# Design review: a nanobody against a RimJ/RimL family N-acetyltransferase

The starting design was a 117-residue nanobody that set all three of its binding loops (CDRs) against a patch of loops and helices on the target, a RimJ/RimL family protein N-acetyltransferase. Every structure and binding outcome here was computed, and none was measured.

Target sequence: MTNTTALLHWRPVPLPEPKTLEGYYICLEPLDAQRQGDDFWITLHGPKADPDLWDFLPYGPFSSREAFNTWLTGHAASTDPLFFAVIDSRSGQAQGLLSLMSIVPEHGSIEIGHVIFGRAMQRTPRATEAVYLLAREAFALGYRRLEWKCDDRNERSRRAAKRFGFSYEGLFRQHRVVKNQSRNTAWFSLLDKEWPECRQAFETWLSPDNFDAHSNQQQRLKVLRMHYRR

Starting nanobody: QVQLQESGGGLVQAGGSLRLSCAASGSISSNFVLGWYRQAPGKQRELVAVIKAGGIKYADSVKGRFTISRDNAKNTVYLQMDSLRPEDTAVYYCNARNPYRSDLNYWGQGTQVTVSS

The predicted pose of the binder on its target:
């Protein structure tokens, strides 16, 4: 374990910008309600959508396309959270969204949040690549601390944080009131000094060579991280 | 280190066809994005077509006329250009890039395509 010493030349880091981030399986585009809204209505609310998608979010499911479009338009204008649409490179369809948020340039801390992945991209390389691209952007800008926070009861999100290499830091008891219920918030982080090994593990995991003819992963992400630590 | 070599350019009459080839020497991993760009005199280099993860994107000006394909066994990318027009006249460049590593971005020297009326 390495001790941190003084940060003698620390300077605030740049804000993230709304720009396209290209991946192999997906592209992250700045959120645009007009260009992407029809796709999101289908992928997030259509008959094949995940019925549990909205359970731990402070909004949704939306009762009408109009209510959804109003929400989407408002969030597309935001700079914190800064929203990105997940565009499937194969179909061109917008299948999910996520954000960079809680952006604190002075301390170099930033969060990945508002993660809303439609069923079509869940448990595929597209979901992992979306998180990778935002993490890569954050650390490339010089951020020191990347955060992941979720309702403690959100087991899918807690497993995802651990799988992506985030370290659990603690529980904020009675942290929020969400949809008329108390929320305890689980806090996770990934540090700049941990990112090089995590980055290499992500990139190896995302390689087409890591998938067999049935699209099953050959090596798990956590195993790859342990390999690159050596 | 990857080197890209284009071939197949030349002079062709409007309405004709050409097939461009780009052979890669050196290591290209399976996650490289391969593409064709072009630059007409006095204009900026523009996207023509890219191929990745089973997905293909074309510039609007070439949709339905151009087809990009990849032969992994030969480490080669192709651009089939049909129904050529004088405005397709340009130097065509092959590009191979790794979307995860900005330092892994390679360009060919280019091949001239001239479409006469």
């Amino acid at each position: 374990m390495t001790n941190t010493t003084a940060l003698l030349h620390w300077r605030p880091v740049p804000l993230p910008e709304p720009k396209t981030l290209e991946g192999y399986y997906i592209c992250l585009e700045p959120l645009d309600a007009q260009r992407q809204g029809d796709d999101f209505w289908i992928t997030l609310h259509g008959p094949k959508a995940d019925p549990d998608l909205w359970d731990f979010l402070p909004y949704g499911p939306f009762s009408s396309r109009e209510a959804f479009n109003t929400w989407l338009t408002g969030h597309a204008a935001s700079t914190d959270p800064l929203f990105f649409a997940v565009i499937d490179s194969r179909s061109g369809q917008a299948q999910g969204l996520l954000s960079l948020m809680s952006i604190v340039p002075e301390h170099g801390s930033i969060e990945i949040g508002h993660v809303i992945f439609g069923r079509a991209m869940q448990r595929t390389p597209r979901a992992t690549e979306a998180v990778y691209l935002l993490a890569r952007e954050a650390f490339a800008l010089g951020y020191r601390r990347l955060e992941w926070k979720c309702d403690d009861r959100n087991e899918r999100s807690r497993r995802a944080a651990k799988r992506f290499g985030f370290s659990y830091e603690g529980l904020f008891r009675q942290h929020r009131v969400v949809k008329n219920q108390s929320r305890n918030t689980a806090w996770f982080s990934l540090l700049d000094k941990e990112w090089p090994e995590c980055r290499q593990a992500f990139e190896t995991w995302l390689s087409p060579d890591n998938f067999d003819a049935h699209s099953n992963q050959q090596q798990r992400l956590k195993v790859l991280r342990m390999h690159y630590r050596r | 280190q990857v080197q890209l070599q284009e071939s197949g350019g030349g002079l062709v009459q409007a309405g004709g066809s050409l097939r461009l080839s780009c052979a890669a020497s050196g290591s290209i991993s399976s996650n490289f994005v391969l593409g064709w760009y072009r630059q007409a005199p006095g204009k900026q280099r523009e996207l023509v077509a890219v191929i990745k993860a089973g997905g293909i994107k074309y510039a609007d000006s070439v949709k339905g006329r151009f087809t990009i394909s990849r032969d992994n066994a030969k480490n080669t990318v192709y651009l089939q250009m049909d129904s050529l027009r004088p405005e397709d006249t340009a130097v065509y460049y092959c590009n191979a890039r790794n979307p995860y590593r900005s330092d892994l971005n390679y360009w060919g020297q280019g091949t001239q395509v001239t479409v006469s009326s």

Residues are numbered sequentially along each chain, without an antibody numbering scheme. In CDR1, Ser30 and Asn31 lay against target Tyr24 and Pro208. Lys52 in CDR2 and Arg97 in CDR3 both formed salt bridges with target Glu22, while the binder's Ala53 and Pro99 rested on target Tyr24. Further along CDR3, Tyr100 sat among target Glu129, Tyr132, Glu203 and Leu206, and Arg101 paired with target Glu203.

## 1. S30N

Binder Ser30 had touched target Pro208 and hydrogen-bonded to Asp209 and, through its backbone, Tyr24. With asparagine there, predicted affinity rose, and the variant became the running best. Asn30 kept only the Pro208 contact, but its neighbour Asn31 gained hydrogen bonds to target Tyr24 and Ser207. The benefit probably came from the way CDR1 resettled.

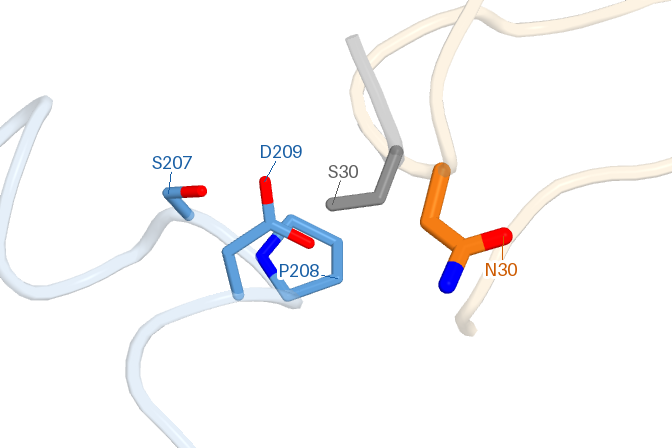
S30N is shown with the old side chain in gray, the new one in orange, and target Ser207, Pro208 and Asp209 in blue. The close-ups each come from a single predicted structure, whose polar contacts are dashed; the text counts only contacts that most of the models share.

## 2. V33I, G54A, G55A, P99Y

Binder Val33 and Gly55 had only grazed the target, whereas Gly54 made backbone hydrogen bonds with target Tyr24 and Arg90. Pro99 lay across target Glu22, Gly23 and Tyr24, its backbone bonded to Arg136. The variant came out far behind in the prediction and had no reliable pose. All four swaps added bulk, so crowding was plausible, but none could be singled out.

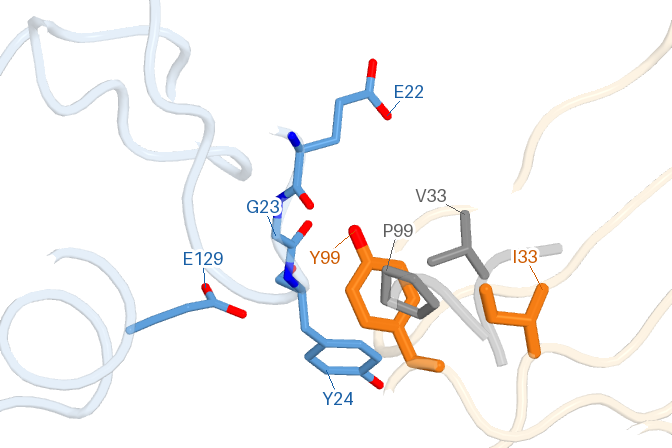
P99Y and V33I are shown with target Glu22, Gly23, Tyr24 and Glu129.

## 3. K52R, A53T, G55V, R97W

Binder Lys52 and Arg97 had supplied the salt bridges to target Glu22, Ala53 touched target Pro208, and Gly55 skimmed target Ser89 and Arg90. Together, the swaps were predicted to impair binding severely. No dependable placement emerged, leaving no new contacts to explain the loss.

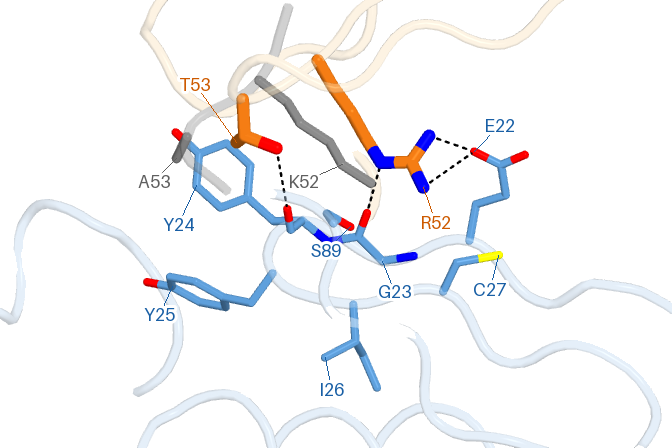
K52R and A53T appear beside the target stretch from Glu22 to Cys27, along with Ser89.

## 4. R97Y

Binder Arg97 had paired its charge with target Glu22. Swapping it for tyrosine was predicted to be harmless but no real help, and the running best stood. Tyr97 leaned on Glu22 and hydrogen-bonded to it, which suggested that a neutral polar contact could stand in for this salt bridge.

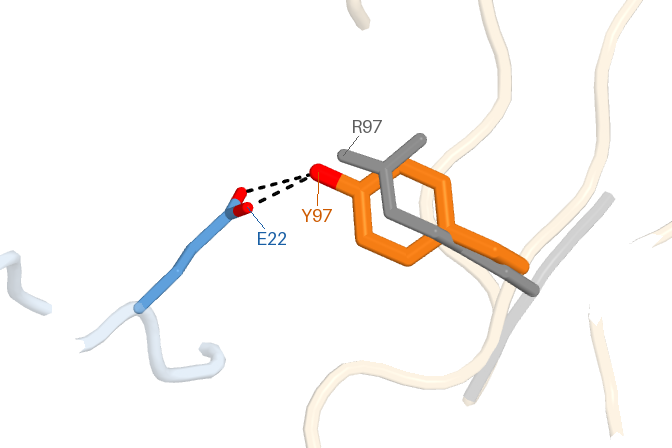
R97Y is shown next to target Glu22.

## 5. N31Q, G54F, I56V, P99V

Binder Asn31 had hydrogen-bonded to target Tyr24 and Ser207, and Gly54 to the backbone of target Tyr24 and Arg90. Ile56 brushed target Ser89, and Pro99 covered target Glu22 through Tyr24. Predicted affinity fell sharply.

Val99 reproduced the proline's contacts, and Val56 made no lasting ones. Gln31 lost the hydrogen bond to Ser207, while Phe54 exchanged the backbone bonds for packing against target Tyr25 and Arg90. The lost hydrogen bonds may have outweighed the new packing, though no swap was isolated.

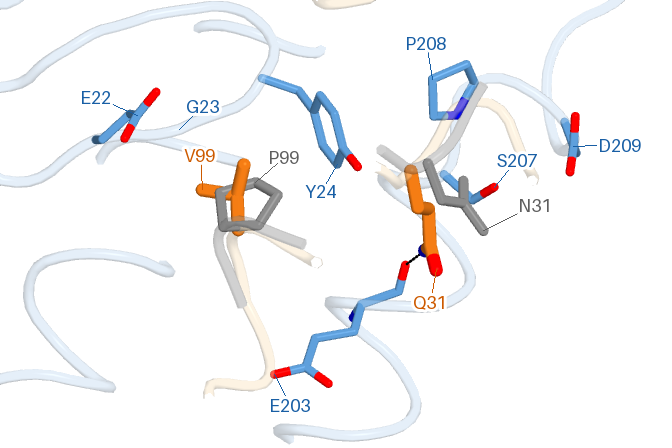
P99V and N31Q appear with target residues including Glu22, Tyr24, Ser207 and Pro208.

## 6. G54R

Binder Gly54, backbone partner of target Tyr24 and Arg90, was swapped alone. Arginine was predicted to be very harmful. The pose shifted, the backbone bonds disappeared, and binder Lys52 lost its salt bridge to target Glu22 as Lys57 gained one. Arg54 paired with target Asp88 but also sat close to Arg90 and Arg126. Repulsion from those positive charges, on top of the lost bonds, was a likely cause.

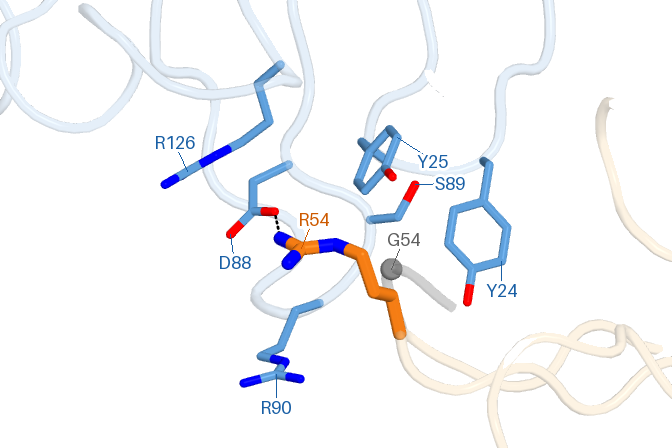
G54R is shown among target Tyr24, Tyr25, Asp88, Ser89, Arg90 and Arg126.

## 7. V33N, R97Y, R101Y, L104E

Binder Arg97 had bridged to target Glu22, which Val33 scarcely reached. Arg101 and Leu104 had no stable target partner in the running best. The set was predicted to diminish binding greatly, and the nanobody could not be placed with confidence. Because R97Y alone had been tolerated, the other swaps or the combination were probably responsible. The old contacts did not explain why.

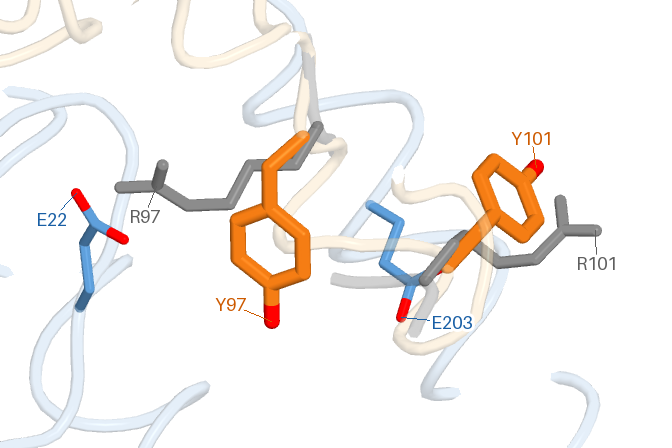
R101Y and R97Y are laid onto the earlier design's pose, with target Glu22 and Glu203.

## 8. N30F, G54P, R97G, P99A

Binder Asn30 had rested on target Pro208, while Gly54, Arg97 and Pro99 all engaged the target loop from Glu22 to Tyr24. In the prediction this variant finished far behind, with no trustworthy pose. Proline lacks a backbone NH and glycine has no side chain to offer Glu22, so both bonding and loop shape may have suffered.

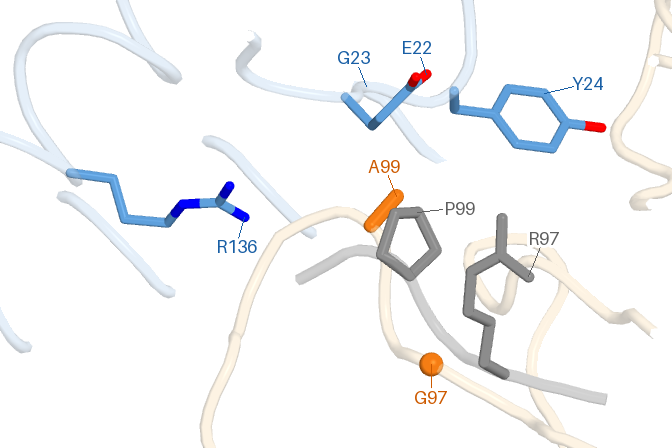
P99A and R97G are shown with target Glu22, Gly23, Tyr24 and Arg136.

## 9. N30S, N31G, A53L, P99I

Binder Asn30 and Ala53 had touched target Pro208, Asn31 bonded to target Tyr24 and Ser207, and Pro99 lay along the target's Glu22 loop. A steep fall in predicted affinity followed, and the binding geometry was left uncertain. Undoing S30N and removing the Asn31 side chain may have unsettled CDR1, but the other swaps could have mattered as much.

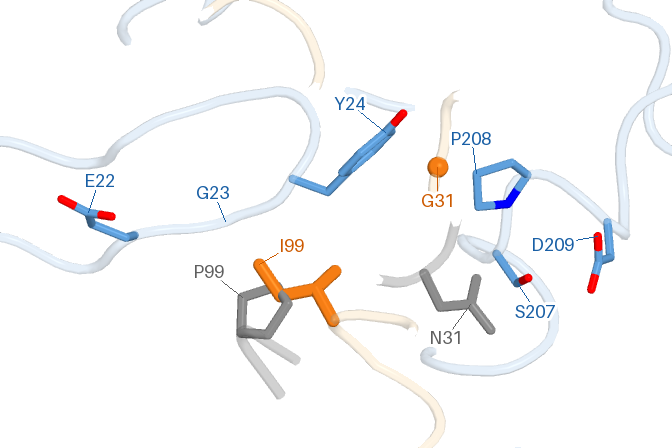
P99I and N31G appear with target Glu22 to Tyr24 and Ser207 to Asp209.

## 10. N31R, V33G, K52Y, P99Q

Binder Asn31, Lys52 and Pro99 had all pressed against target Tyr24. Lys52 also bridged to target Glu22, which Val33 lightly touched. These swaps were predicted to be strongly harmful and gave no credible pose. Losing the lysine's charge was one possible cause among several.

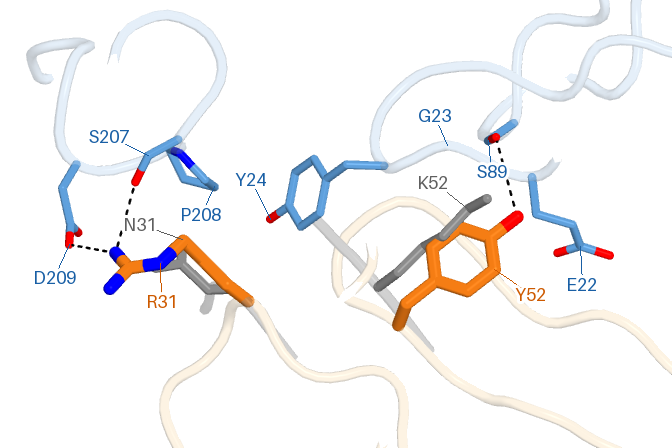
N31R and K52Y are shown with target residues including Glu22, Tyr24, Ser89 and Ser207.

## 11. K52R

Besides bridging to target Glu22 and resting on Tyr24, binder Lys52 had hydrogen-bonded to target Ser89 and the Gly23 backbone. The swap was predicted to impair binding. Arg52 kept the salt bridge but lost both hydrogen bonds, and CDR1 slipped back toward its starting contacts. Charge alone was apparently not enough: lysine's compact ammonium tip seemed to fit these partners better than arginine's broad, flat group.

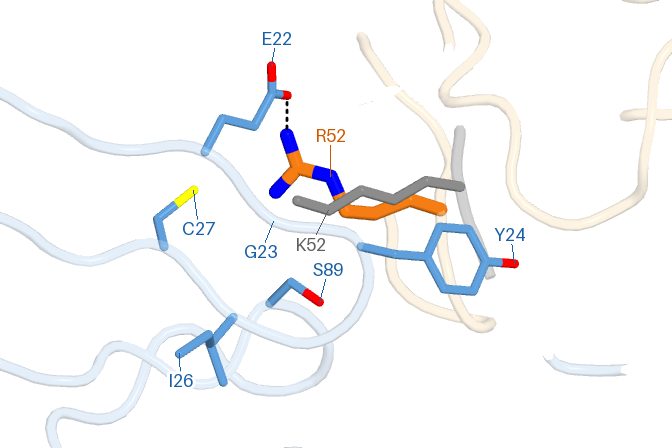
K52R is shown with target Glu22, Gly23, Tyr24, Ile26, Cys27 and Ser89.

## 12. A53V, G54E, G55R, N98Y

Binder Ala53 had touched target Pro208, Gly54 bonded to the backbone of target Tyr24 and Arg90, and Gly55 skimmed target Ser89 and Arg90. In CDR3, Asn98 hydrogen-bonded to target Tyr24. The combination was predicted to boost binding, and all four swaps joined S30N in the running best.

The nanobody shifted. Val53 settled against target Tyr24, Ser89 and Arg90, and Arg55 stretched along target Ser89 to Gly92, hydrogen-bonding to the Ser89 backbone. Glu54 gave up the glycine's bonds and only grazed Arg90. Tyr98 lay on target Pro208 and Asp209 and hydrogen-bonded to the latter. Binder Lys57 also gained a salt bridge to target Glu22, and Val33 met target Tyr24. Broader coverage of the target's loops probably repaid the lost bonds, although no single swap could be credited.

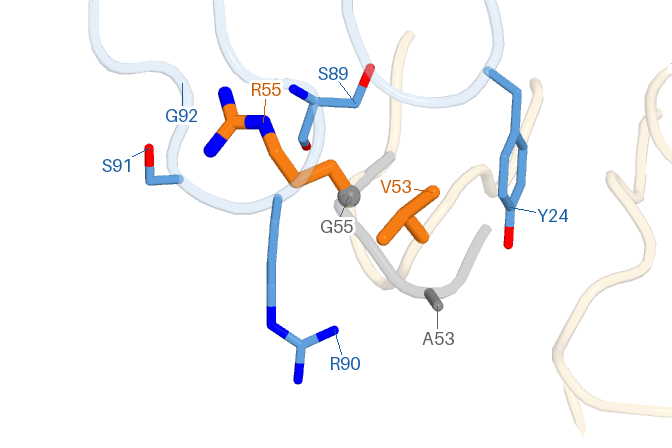
A53V and G55R are shown with the old binder laid onto the new pose, beside target Tyr24 and Ser89 to Gly92.

## 13. K57D

Binder Lys57, in CDR2, had formed the new salt bridge to target Glu22. When its charge was reversed, predicted affinity fell. Asp57 sat close to the glutamate, so attraction had most likely turned into repulsion.

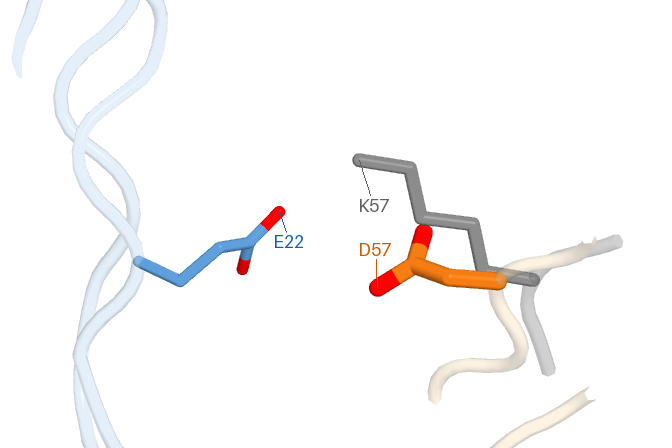
K57D is shown beside target Glu22.

## 14. N30H, V53S, R55H, Y98M

Binder Asn30 by now only brushed target Tyr24. Val53 and Arg55 lay against the target's Ser89 loop, and Tyr98 against target Pro208 and Asp209. The variant came out behind in the prediction.

His30 held no lasting contact, Ser53 traded valine's packing for a hydrogen bond to target Arg90, and His55 hardly reached Ser89. Met98 kept the packing but lost the hydrogen bond to Asp209. Binder Pro99 and Arg101 picked up contacts with target Ser207, apparently too little to offset the combined losses.

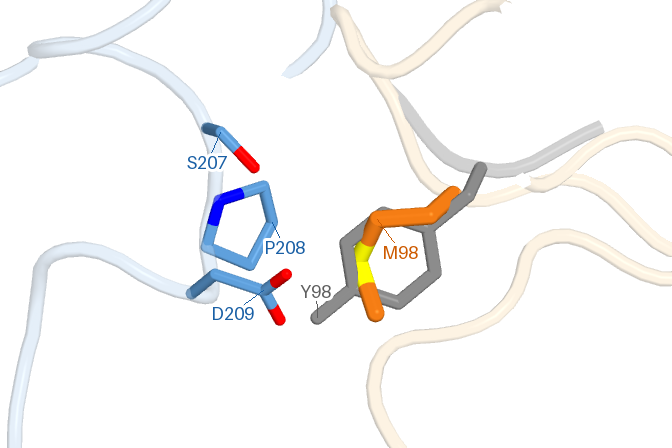
Y98M appears with target Ser207, Pro208 and Asp209.

## 15. R55Q, K57N, P99L, R101Y

Binder Arg55 had lined the target's Ser89 loop, and Pro99 touched target Tyr24 and Pro208. Lys57 and Arg101 bridged to target Glu22 and Asp209, respectively. The swaps were predicted to diminish binding drastically, and no convincing pose remained. Removing both salt bridges probably contributed, though that could not be separated from the other changes.

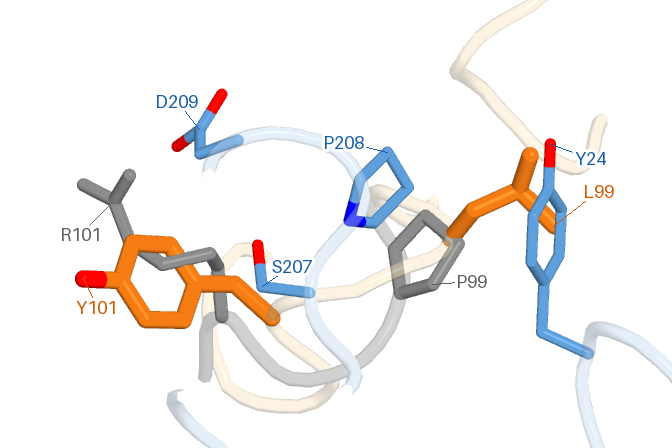
R101Y and P99L are laid onto the earlier design's pose, with target Tyr24, Ser207, Pro208 and Asp209.

## The final design and what the target favored

The best design overall was variant 12, carrying S30N, A53V, G54E, G55R and N98Y. It came out far ahead of the start in the prediction, with an interface modelled at moderate confidence.

Final nanobody: QVQLQESGGGLVQAGGSLRLSCAASGSISNNFVLGWYRQAPGKQRELVAVIKVERIKYADSVKGRFTISRDNAKNTVYLQMDSLRPEDTAVYYCNARYPYRSDLNYWGQGTQVTVSS

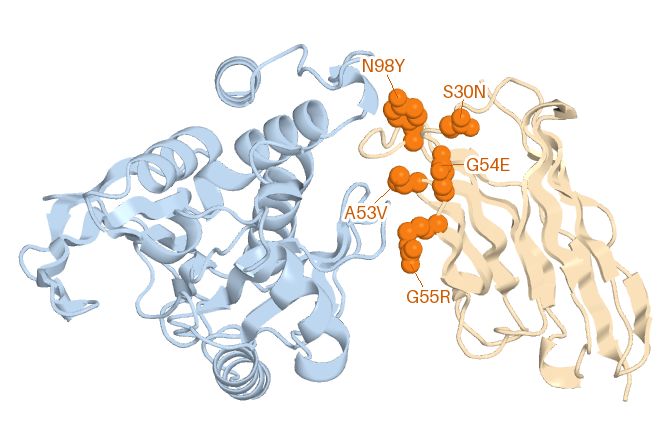
The whole final complex is shown with the target in pale blue, the binder in pale orange, and side chains that differ from the start as orange spheres.

The predictions favored lysines at binder positions 52 and 57 facing target Glu22, the preferences most directly supported by single swaps. They also favored asparagine over serine at 30, at least in the earlier pose. Target Tyr24 was surrounded by the binder's compact, nonpolar Val33, Val53 and Pro99, with a hydrogen bond from Asn31.

A long hydrogen-bond donor at 55 seemed to suit the target's Ser89 loop, and tyrosine at 98 suited target Pro208 and Asp209, where binder Arg101 added a salt bridge. The evidence for these came only from grouped swaps. Binder Tyr100 rested on the target's helices and hydrogen-bonded to Glu129 in both the starting and final designs, but it was never varied.

The predictions disfavored aspartate at 57, arginine at 52, and arginine at 54 near target Arg90 and Arg126. Glycine was not essential at 54, since the best design carried glutamate there. Every variant that replaced Pro99 fell far behind, always alongside other swaps, so the predictions tentatively favored keeping that proline.